# Editing a nanobody against the ATP synthase epsilon chain

Our target was the epsilon chain of ATP synthase from Planctomycetota, possibly a single domain of it. The site was a largely hydrophobic patch of strands and loops, with several charged side chains.

Target sequence: MAGLRCNIVTPTDRVLDSEVSYVDLPAWDGQKGVATGAAPFLVRLGPGCLRVEKQDGGSELFLLGGGFAQMNGGVLTILADSATPVSAINAADADKELTNANAEGLKSGTVEMRNAAERRQRLAYARVALARSSRR

Starting nanobody: QLQLVESGGGLVQAGGSLRLSCTASGRTYFMGWFRQGPGKEREFVALIRLSDGSPYYADSVKGRFTISRDNAKNTLYLQMNSLKSEDTAVYYCAASTSGNLLALLEDYWGKGTRVTVSS

Computed backbone of the complex, before any changes:
Amino acid sequence: MAGLRCNIVTPTDRVLDSEVSYVDLPAWDGQKGVATGAAPFLVRLGPGCLRVEKQDGGSELFLLGGGFAQMNGGVLTILADSATPVSAINAADADKELTNANAEGLKSGTVEMRNAAERRQRLAYARVALARSSRR
Amino acid sequence: QLQLVESGGGLVQAGGSLRLSCTASGRTYFMGWFRQGPGKEREFVALIRLSDGSPYYADSVKGRFTISRDNAKNTLYLQMNSLKSEDTAVYYCAASTSGNLLALLEDYWGKGTRVTVSS
């Protein structure tokens, strides 16, 4: 078997467990590509878009809520706070969440509160971007 | 500052069992185990969300290792069964005090406990 195994899990669900040809991860410092034979790593994920290329040539897009990813022994494991397939993203709900996240980001507070608001904003922006990319 | 104290490491024969413990000095949201074998990168082993006890395991240990906790003692456990030479590593307890998984890699780490599996 000359593939890459990709597992996407959240605290509540196993969202994907399949052989794939390529994965594009939303690492904390930018997108990171993973192909068959990639060296082992453990990296932080920001909120963002995960792209999975299936062996049949199709692709799947997921909105990740941040987390981390481990590559070891041909298995890429993505542990994320949330993982939403693009087909499950409602554009109107995404626009509303971005508005709410931006409003929350304007409030003063502790460093922890501001960091959480920034994470929420990053996730909301990515959600809108994914919803728009899937429109016809 | 949250402190994490691991214990339970030691020398064990292949096929044997060992139980690791990690006591946290304060409240945590996620806790987990990572390990680093000789000449290898640090790898994720298992984690648990403390609000509901939901566990997740790396494929390499699924079915052999069980993560659990004792809320009253604020202690995390890793029961390791059917040990293999590949399980030889320093095992680190990690914790986050926030509700996000990324913090598990960055917030708080123990000093580690060594597990050696002889063949």

Every structure and binding outcome here was computed rather than measured. Numbering runs sequentially along each chain, with no antibody scheme, and residues are the binder's unless I assign them to the target.

At the start, F44 and L47 rested on target F68 and L79, L101 made a backbone hydrogen bond to target D81, and E106 formed a salt bridge with target R44.

## Step 1: S54R+N100S

Swapped into the starting design, S54R+N100S boosted predicted binding. S54 had made no lasting contact, whereas the longer arginine hydrogen-bonded to the backbone of target P11 and T12. N100 had grazed target D81 and R119, and serine hydrogen-bonded to that aspartate. Either new bond may have helped, and both edits were carried forward.

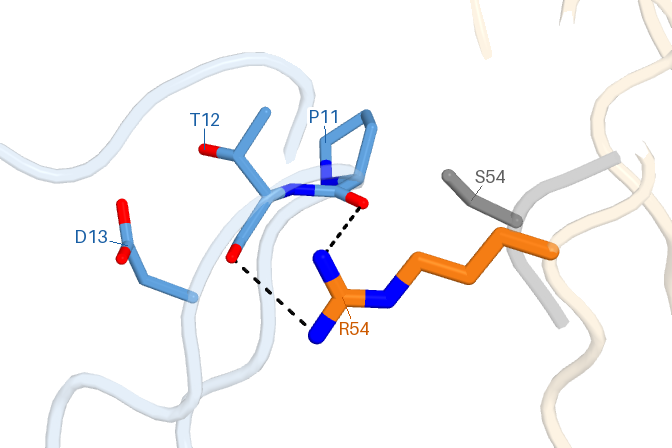
S54R beside target P11, T12 and D13, with the old side chain gray, the new orange and the target's residues blue. In every panel, a dashed line is a polar contact in that particular model; the description keeps to bonds found in a majority of the models.

## Step 2: R54L+Y56I

With R54L+Y56I, predicted binding went up. L54 gave up arginine's hydrogen bonds and only brushed target P11 and T12. I56 kept tyrosine's contacts with target V9 and L79 but not T77, while L105 lost target L42 and R44. These losses don't explain the gain, though compact isoleucine may suit its aliphatic partners. This became the best design so far.

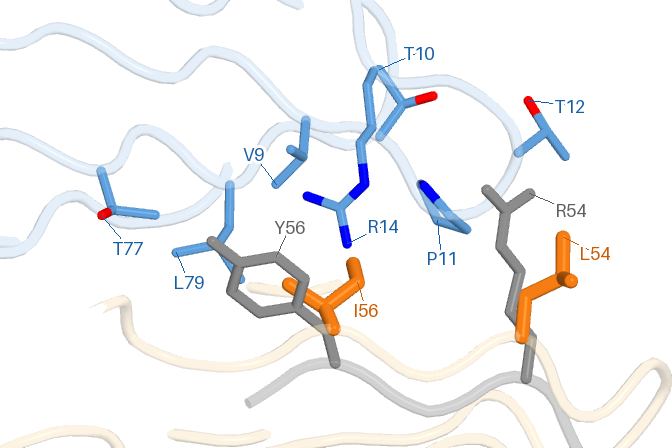
R54L+Y56I near target V9, P11, T12, T77 and L79.

## Step 3: I56Q+L105Q

The I56Q+L105Q variant's predicted affinity sank far below the best design so far, and no reliable pose emerged. I56 had covered target V9 and L79, and L105 target F68. Polar amides probably suit those greasy surfaces poorly.

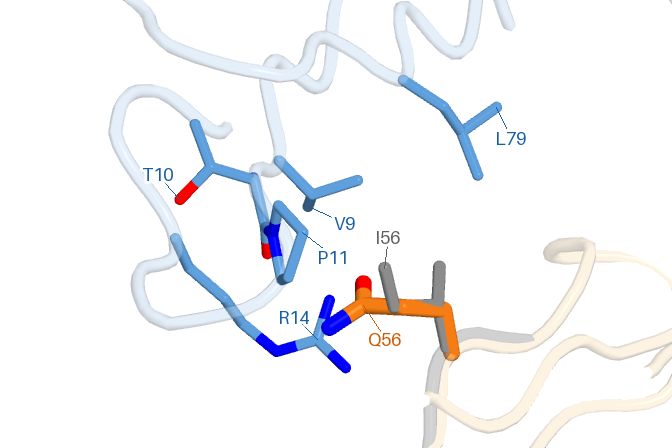
I56Q, laid onto the earlier pose, near target V9 and L79.

## Step 4: R49E+S100D

Within the binder, R49E+S100D sharply decreased computed affinity, leaving the pose uncertain. R49 had leaned on target P11, and S100 by now only skimmed target D81. An acid beside that aspartate may be repelled, although the charge reversal at 49 could matter as much.

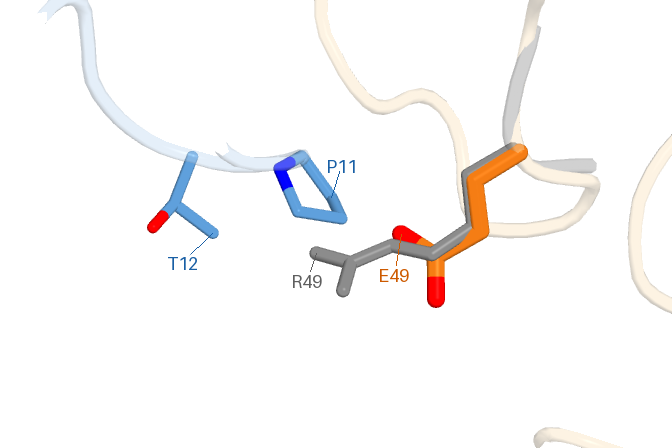
R49E, laid onto the earlier pose, beside target P11 and T12.

## Step 5: L47I+P55R

Consider L47I+P55R. Relative to the best design so far, predicted affinity was greatly lowered. I47 kept target F68 but lost L79, and neither residue at 55 made steady contact. Isoleucine's earlier branching may fit poorly, or proline may have supported the backbone. Contacts gained elsewhere did not compensate.

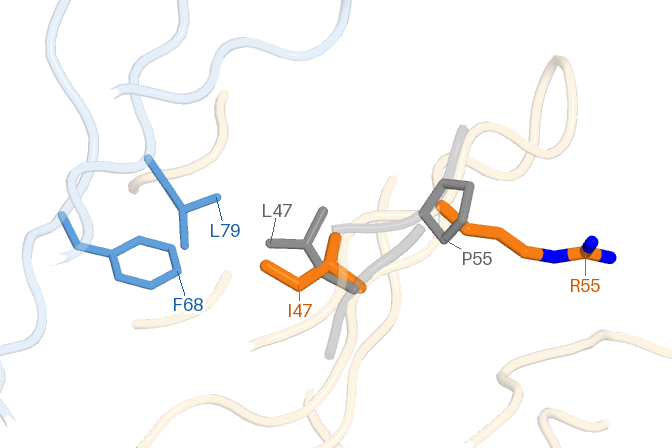
L47I+P55R with target F68 and L79.

## Step 6: R49D+L54R

Introducing R49D+L54R severely impaired modelled binding. The short aspartate hardly reached target P11, where R49 had packed, while R54 regained a hydrogen bond to the backbone of target T12. Arginine at 54 had been tolerated earlier, so I suspect R49D, though it wasn't isolated.

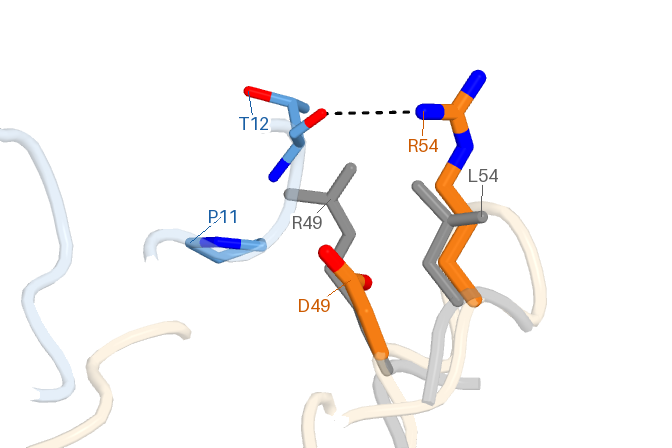
R49D+L54R beside target P11 and T12.

## Step 7: F30Y+R49K

With F30Y+R49K, predicted binding stayed about where it was. Tyrosine lay against target P11 as phenylalanine had, while lysine touched it more lightly than arginine. Preserving the ring and the positive charge may have sufficed. Neither edit was kept.

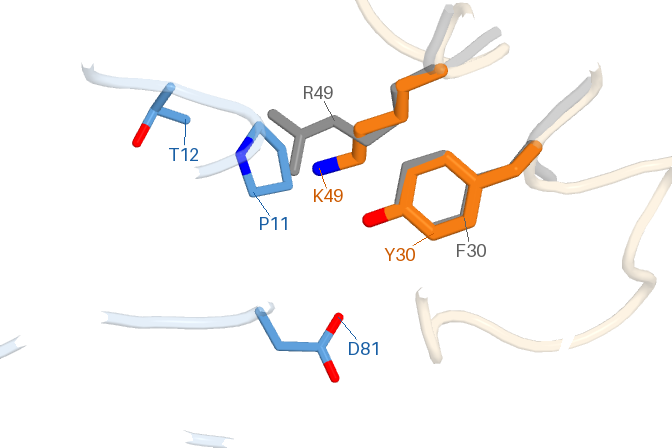
F30Y+R49K near target P11, T12 and D81.

## Step 8: G99E+L102G

The G99E+L102G variant's computed affinity stayed roughly level. G102 lost leucine's packing against target W28 and R44, and position 99 remained marginal. F30 and L101 also lost contacts, but D59 gained a salt bridge to target R14 and S100 a hydrogen bond to target R44, perhaps compensating. The pair was not adopted.

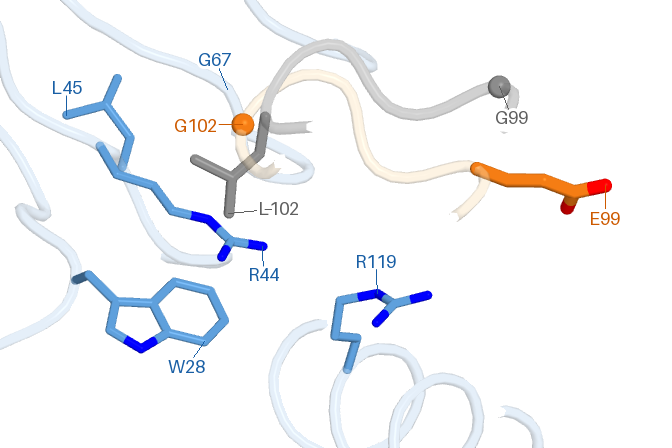
G99E+L102G near target W28, R44, G67 and R119.

## Step 9: F30G+R49L

Within the binder, F30G+R49L greatly decreased predicted affinity. Leucine still packed against target P11, but glycine lost the ring's contact there, and E106 no longer packed against target R44. The missing ring, the missing charge or both could be responsible.

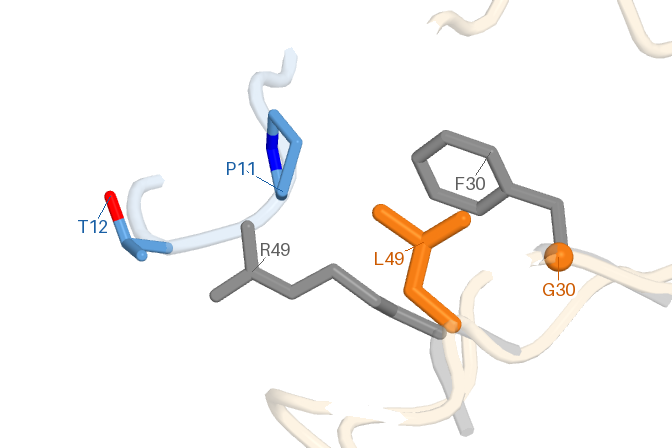
F30G+R49L beside target P11 and T12.

## Step 10: G99D+E106A

Consider G99D+E106A. Expected affinity was lowered substantially. Alanine could not keep E106's salt bridge and packing with target R44, a plausible cause. D99 only grazed target D81, as glycine had, but it also brought like charges together.

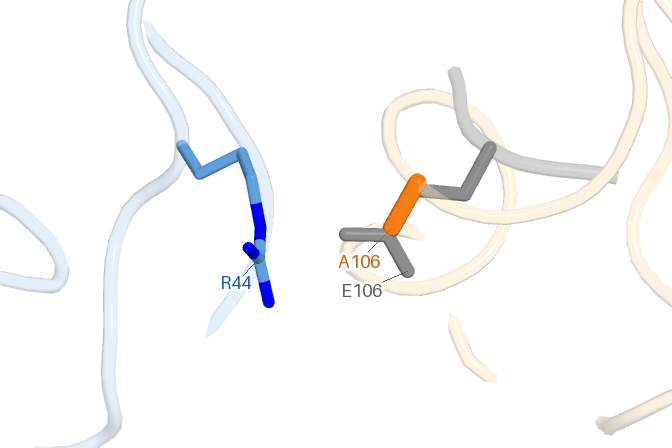
E106A beside target R44.

## Step 11: L102W+L105E

Swapped into the best design so far, L102W+L105E badly impaired predicted binding, with no dependable pose. Tryptophan may have crowded the space leucine filled against target W28 and R44. Glutamate put a charge where L105 had met target F68, and burying a charge is usually costly.

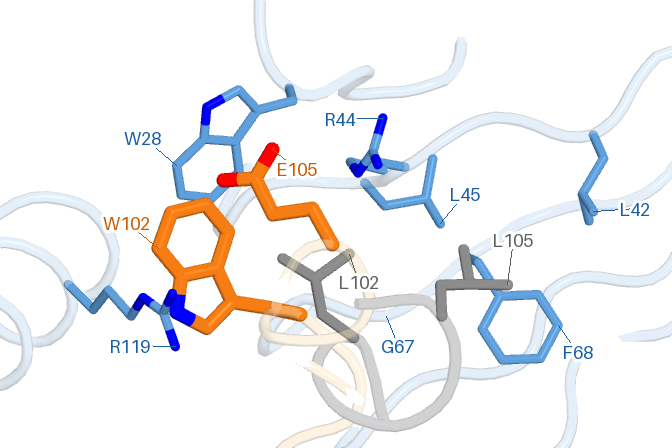
L102W+L105E, laid onto the earlier pose, near target W28, R44 and F68.

## Step 12: L101Y+L105E

With L101Y+L105E, modelled binding went down steeply, and the binder could not be placed with confidence. L101 had nestled among target P11, L79, A80 and D81, where tyrosine may be too bulky. L105E was shared with the previous step, which casts suspicion on it without isolating it.

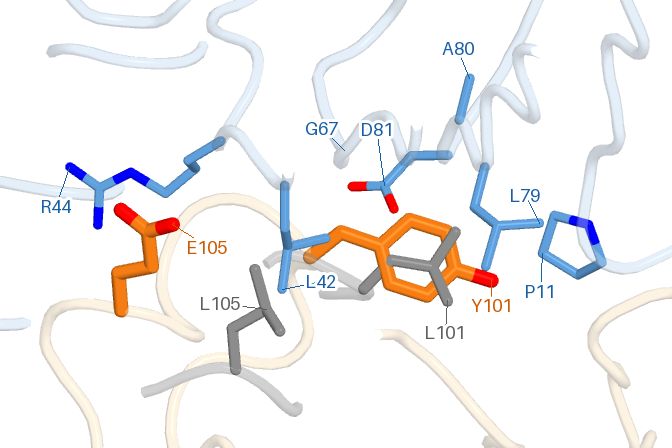
L101Y+L105E near target P11, L42, R44, L79 and D81.

## Step 13: L47K+P55A

The L47K+P55A variant's predicted affinity fell far below the best design so far, without a trustworthy pose. Lysine's charge probably suits target F68 and L79 less than leucine did. As in step 5, however, P55 was also replaced.

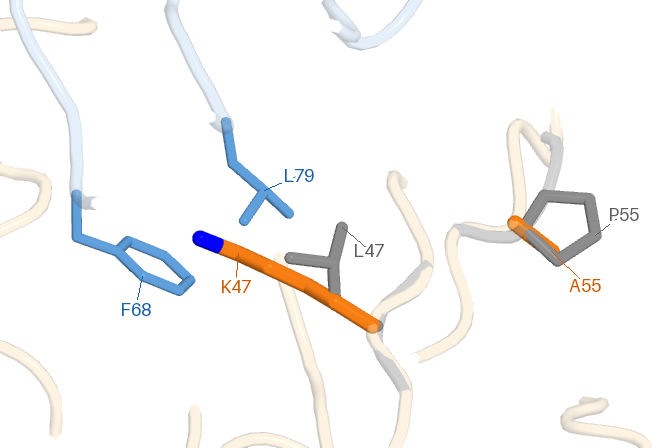
L47K+P55A, laid onto the earlier pose, with target F68 and L79.

## Step 14: R49A+L54F

Within the binder, R49A+L54F markedly decreased computed affinity. F54 packed against target P11, T12 and R14, far more than leucine had, while alanine lost most of R49's contact with target P11. The added packing apparently could not replace arginine, or was itself unhelpful.

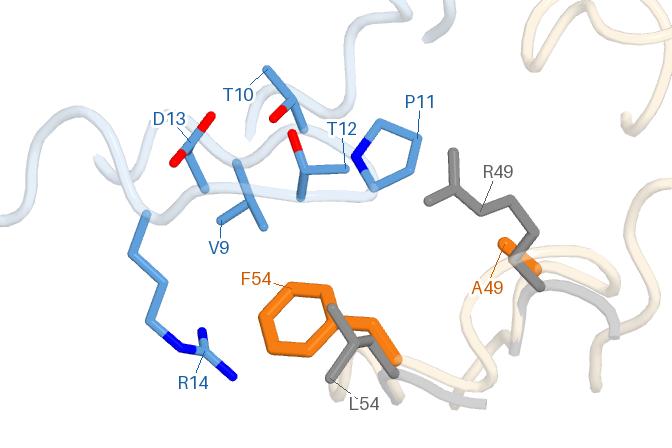
R49A+L54F near target P11, T12 and R14.

## Step 15: G99A+L101M

Consider G99A+L101M. Predicted affinity was neither appreciably raised nor lowered. Methionine, flexible and hydrophobic, kept the backbone hydrogen bond to target D81 and the packing against target P11, L79 and A80, adding T10. A99, like glycine, just brushed target D81. These edits were not carried forward.

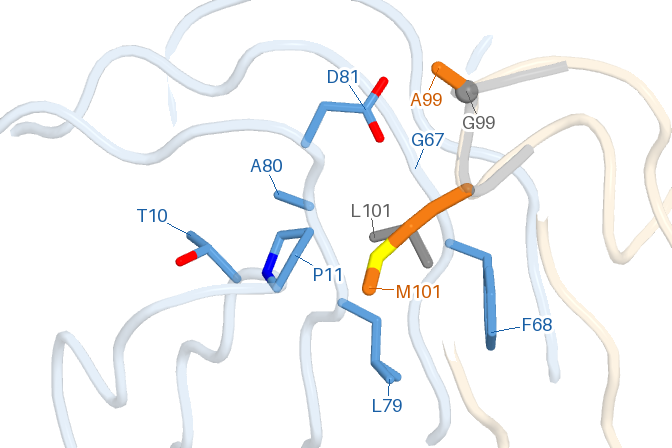
G99A+L101M near target T10, P11, L79, A80 and D81.

## Step 16: I56S+L105W

Introducing I56S+L105W strongly impaired expected binding and gave no convincing pose. Serine was probably too small and polar to cover target V9 and L79 as isoleucine had. Tryptophan may have been too large for leucine's place against target F68.

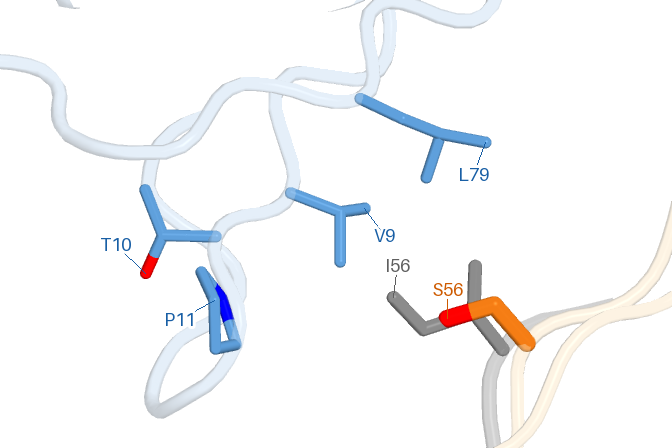
I56S near target V9 and L79.

## Step 17: F30D+I56E

With F30D+I56E, predicted binding dropped a long way, and the pose was unresolved. Acids replaced the hydrophobic side chains that had met target P11, V9 and L79. Those nonpolar partners presumably offered carboxylates nothing in exchange for lost water.

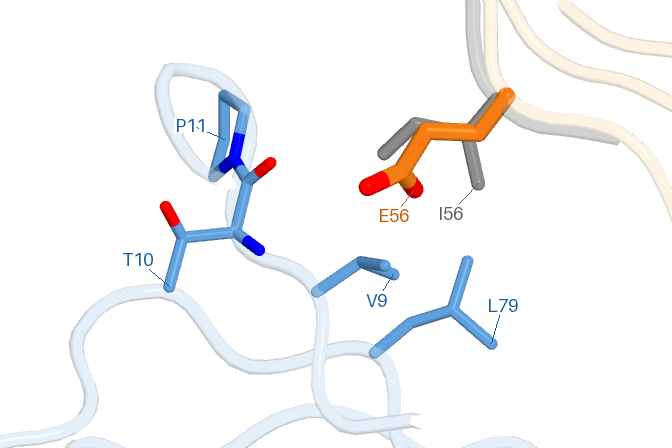
I56E, laid onto the earlier pose, near target V9, P11 and L79.

## Step 18: L47Y+L101K

The L47Y+L101K variant's modelled affinity sank far below the best design so far, with no credible pose. Both leucines had touched target L79. Tyrosine may have crowded target F68, and lysine may have buried its charge despite the nearby target D81.

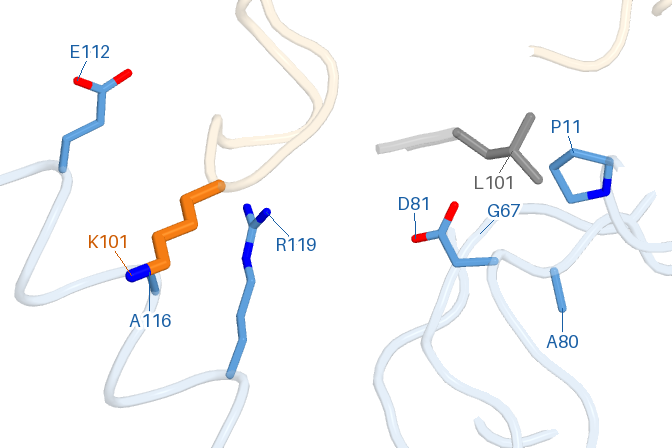
L101K near target P11, A80 and D81.

## The resulting design: S54L+Y56I+N100S

The overall best came from step 2. Its predicted binding was far better than the start's, with a moderately confident interface.

Final sequence: QLQLVESGGGLVQAGGSLRLSCTASGRTYFMGWFRQGPGKEREFVALIRLSDGLPIYADSVKGRFTISRDNAKNTLYLQMNSLKSEDTAVYYCAASTSGSLLALLEDYWGKGTRVTVSS

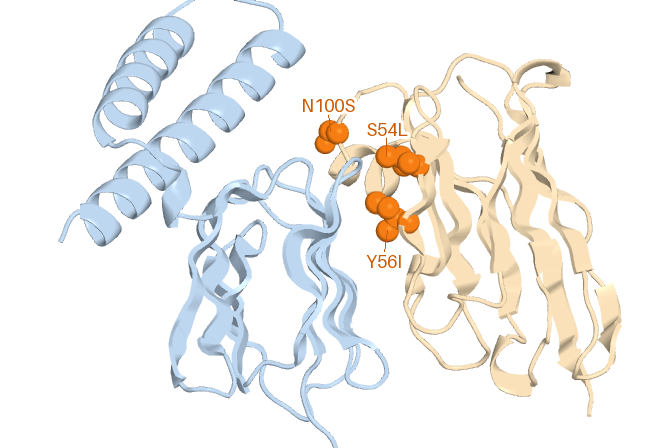
The final complex, target pale blue and binder pale orange, with the S54L+Y56I+N100S side chains as orange spheres.

## What this target wants

Edits always came in pairs, so single-position preferences are inferences. The predictions favored a hydrophobic centre: F34, F44, L47 and L105 around target F68, and I56 on target V9 and L79. At 101, leucine or methionine provided packing alongside the backbone hydrogen bond to target D81.

Around that centre, they favored an aromatic ring at 30 and a positive side chain at 49 near target P11, and glutamate at 106 facing target R44. L54 and S100 made only light contact, and L102 appeared dispensable in one pairing.

They disfavored pairs that put polar, charged or much bulkier side chains in the centre, removed the positive charge at 49, or broke the E106 salt bridge. Extra contacts elsewhere did not rescue such variants.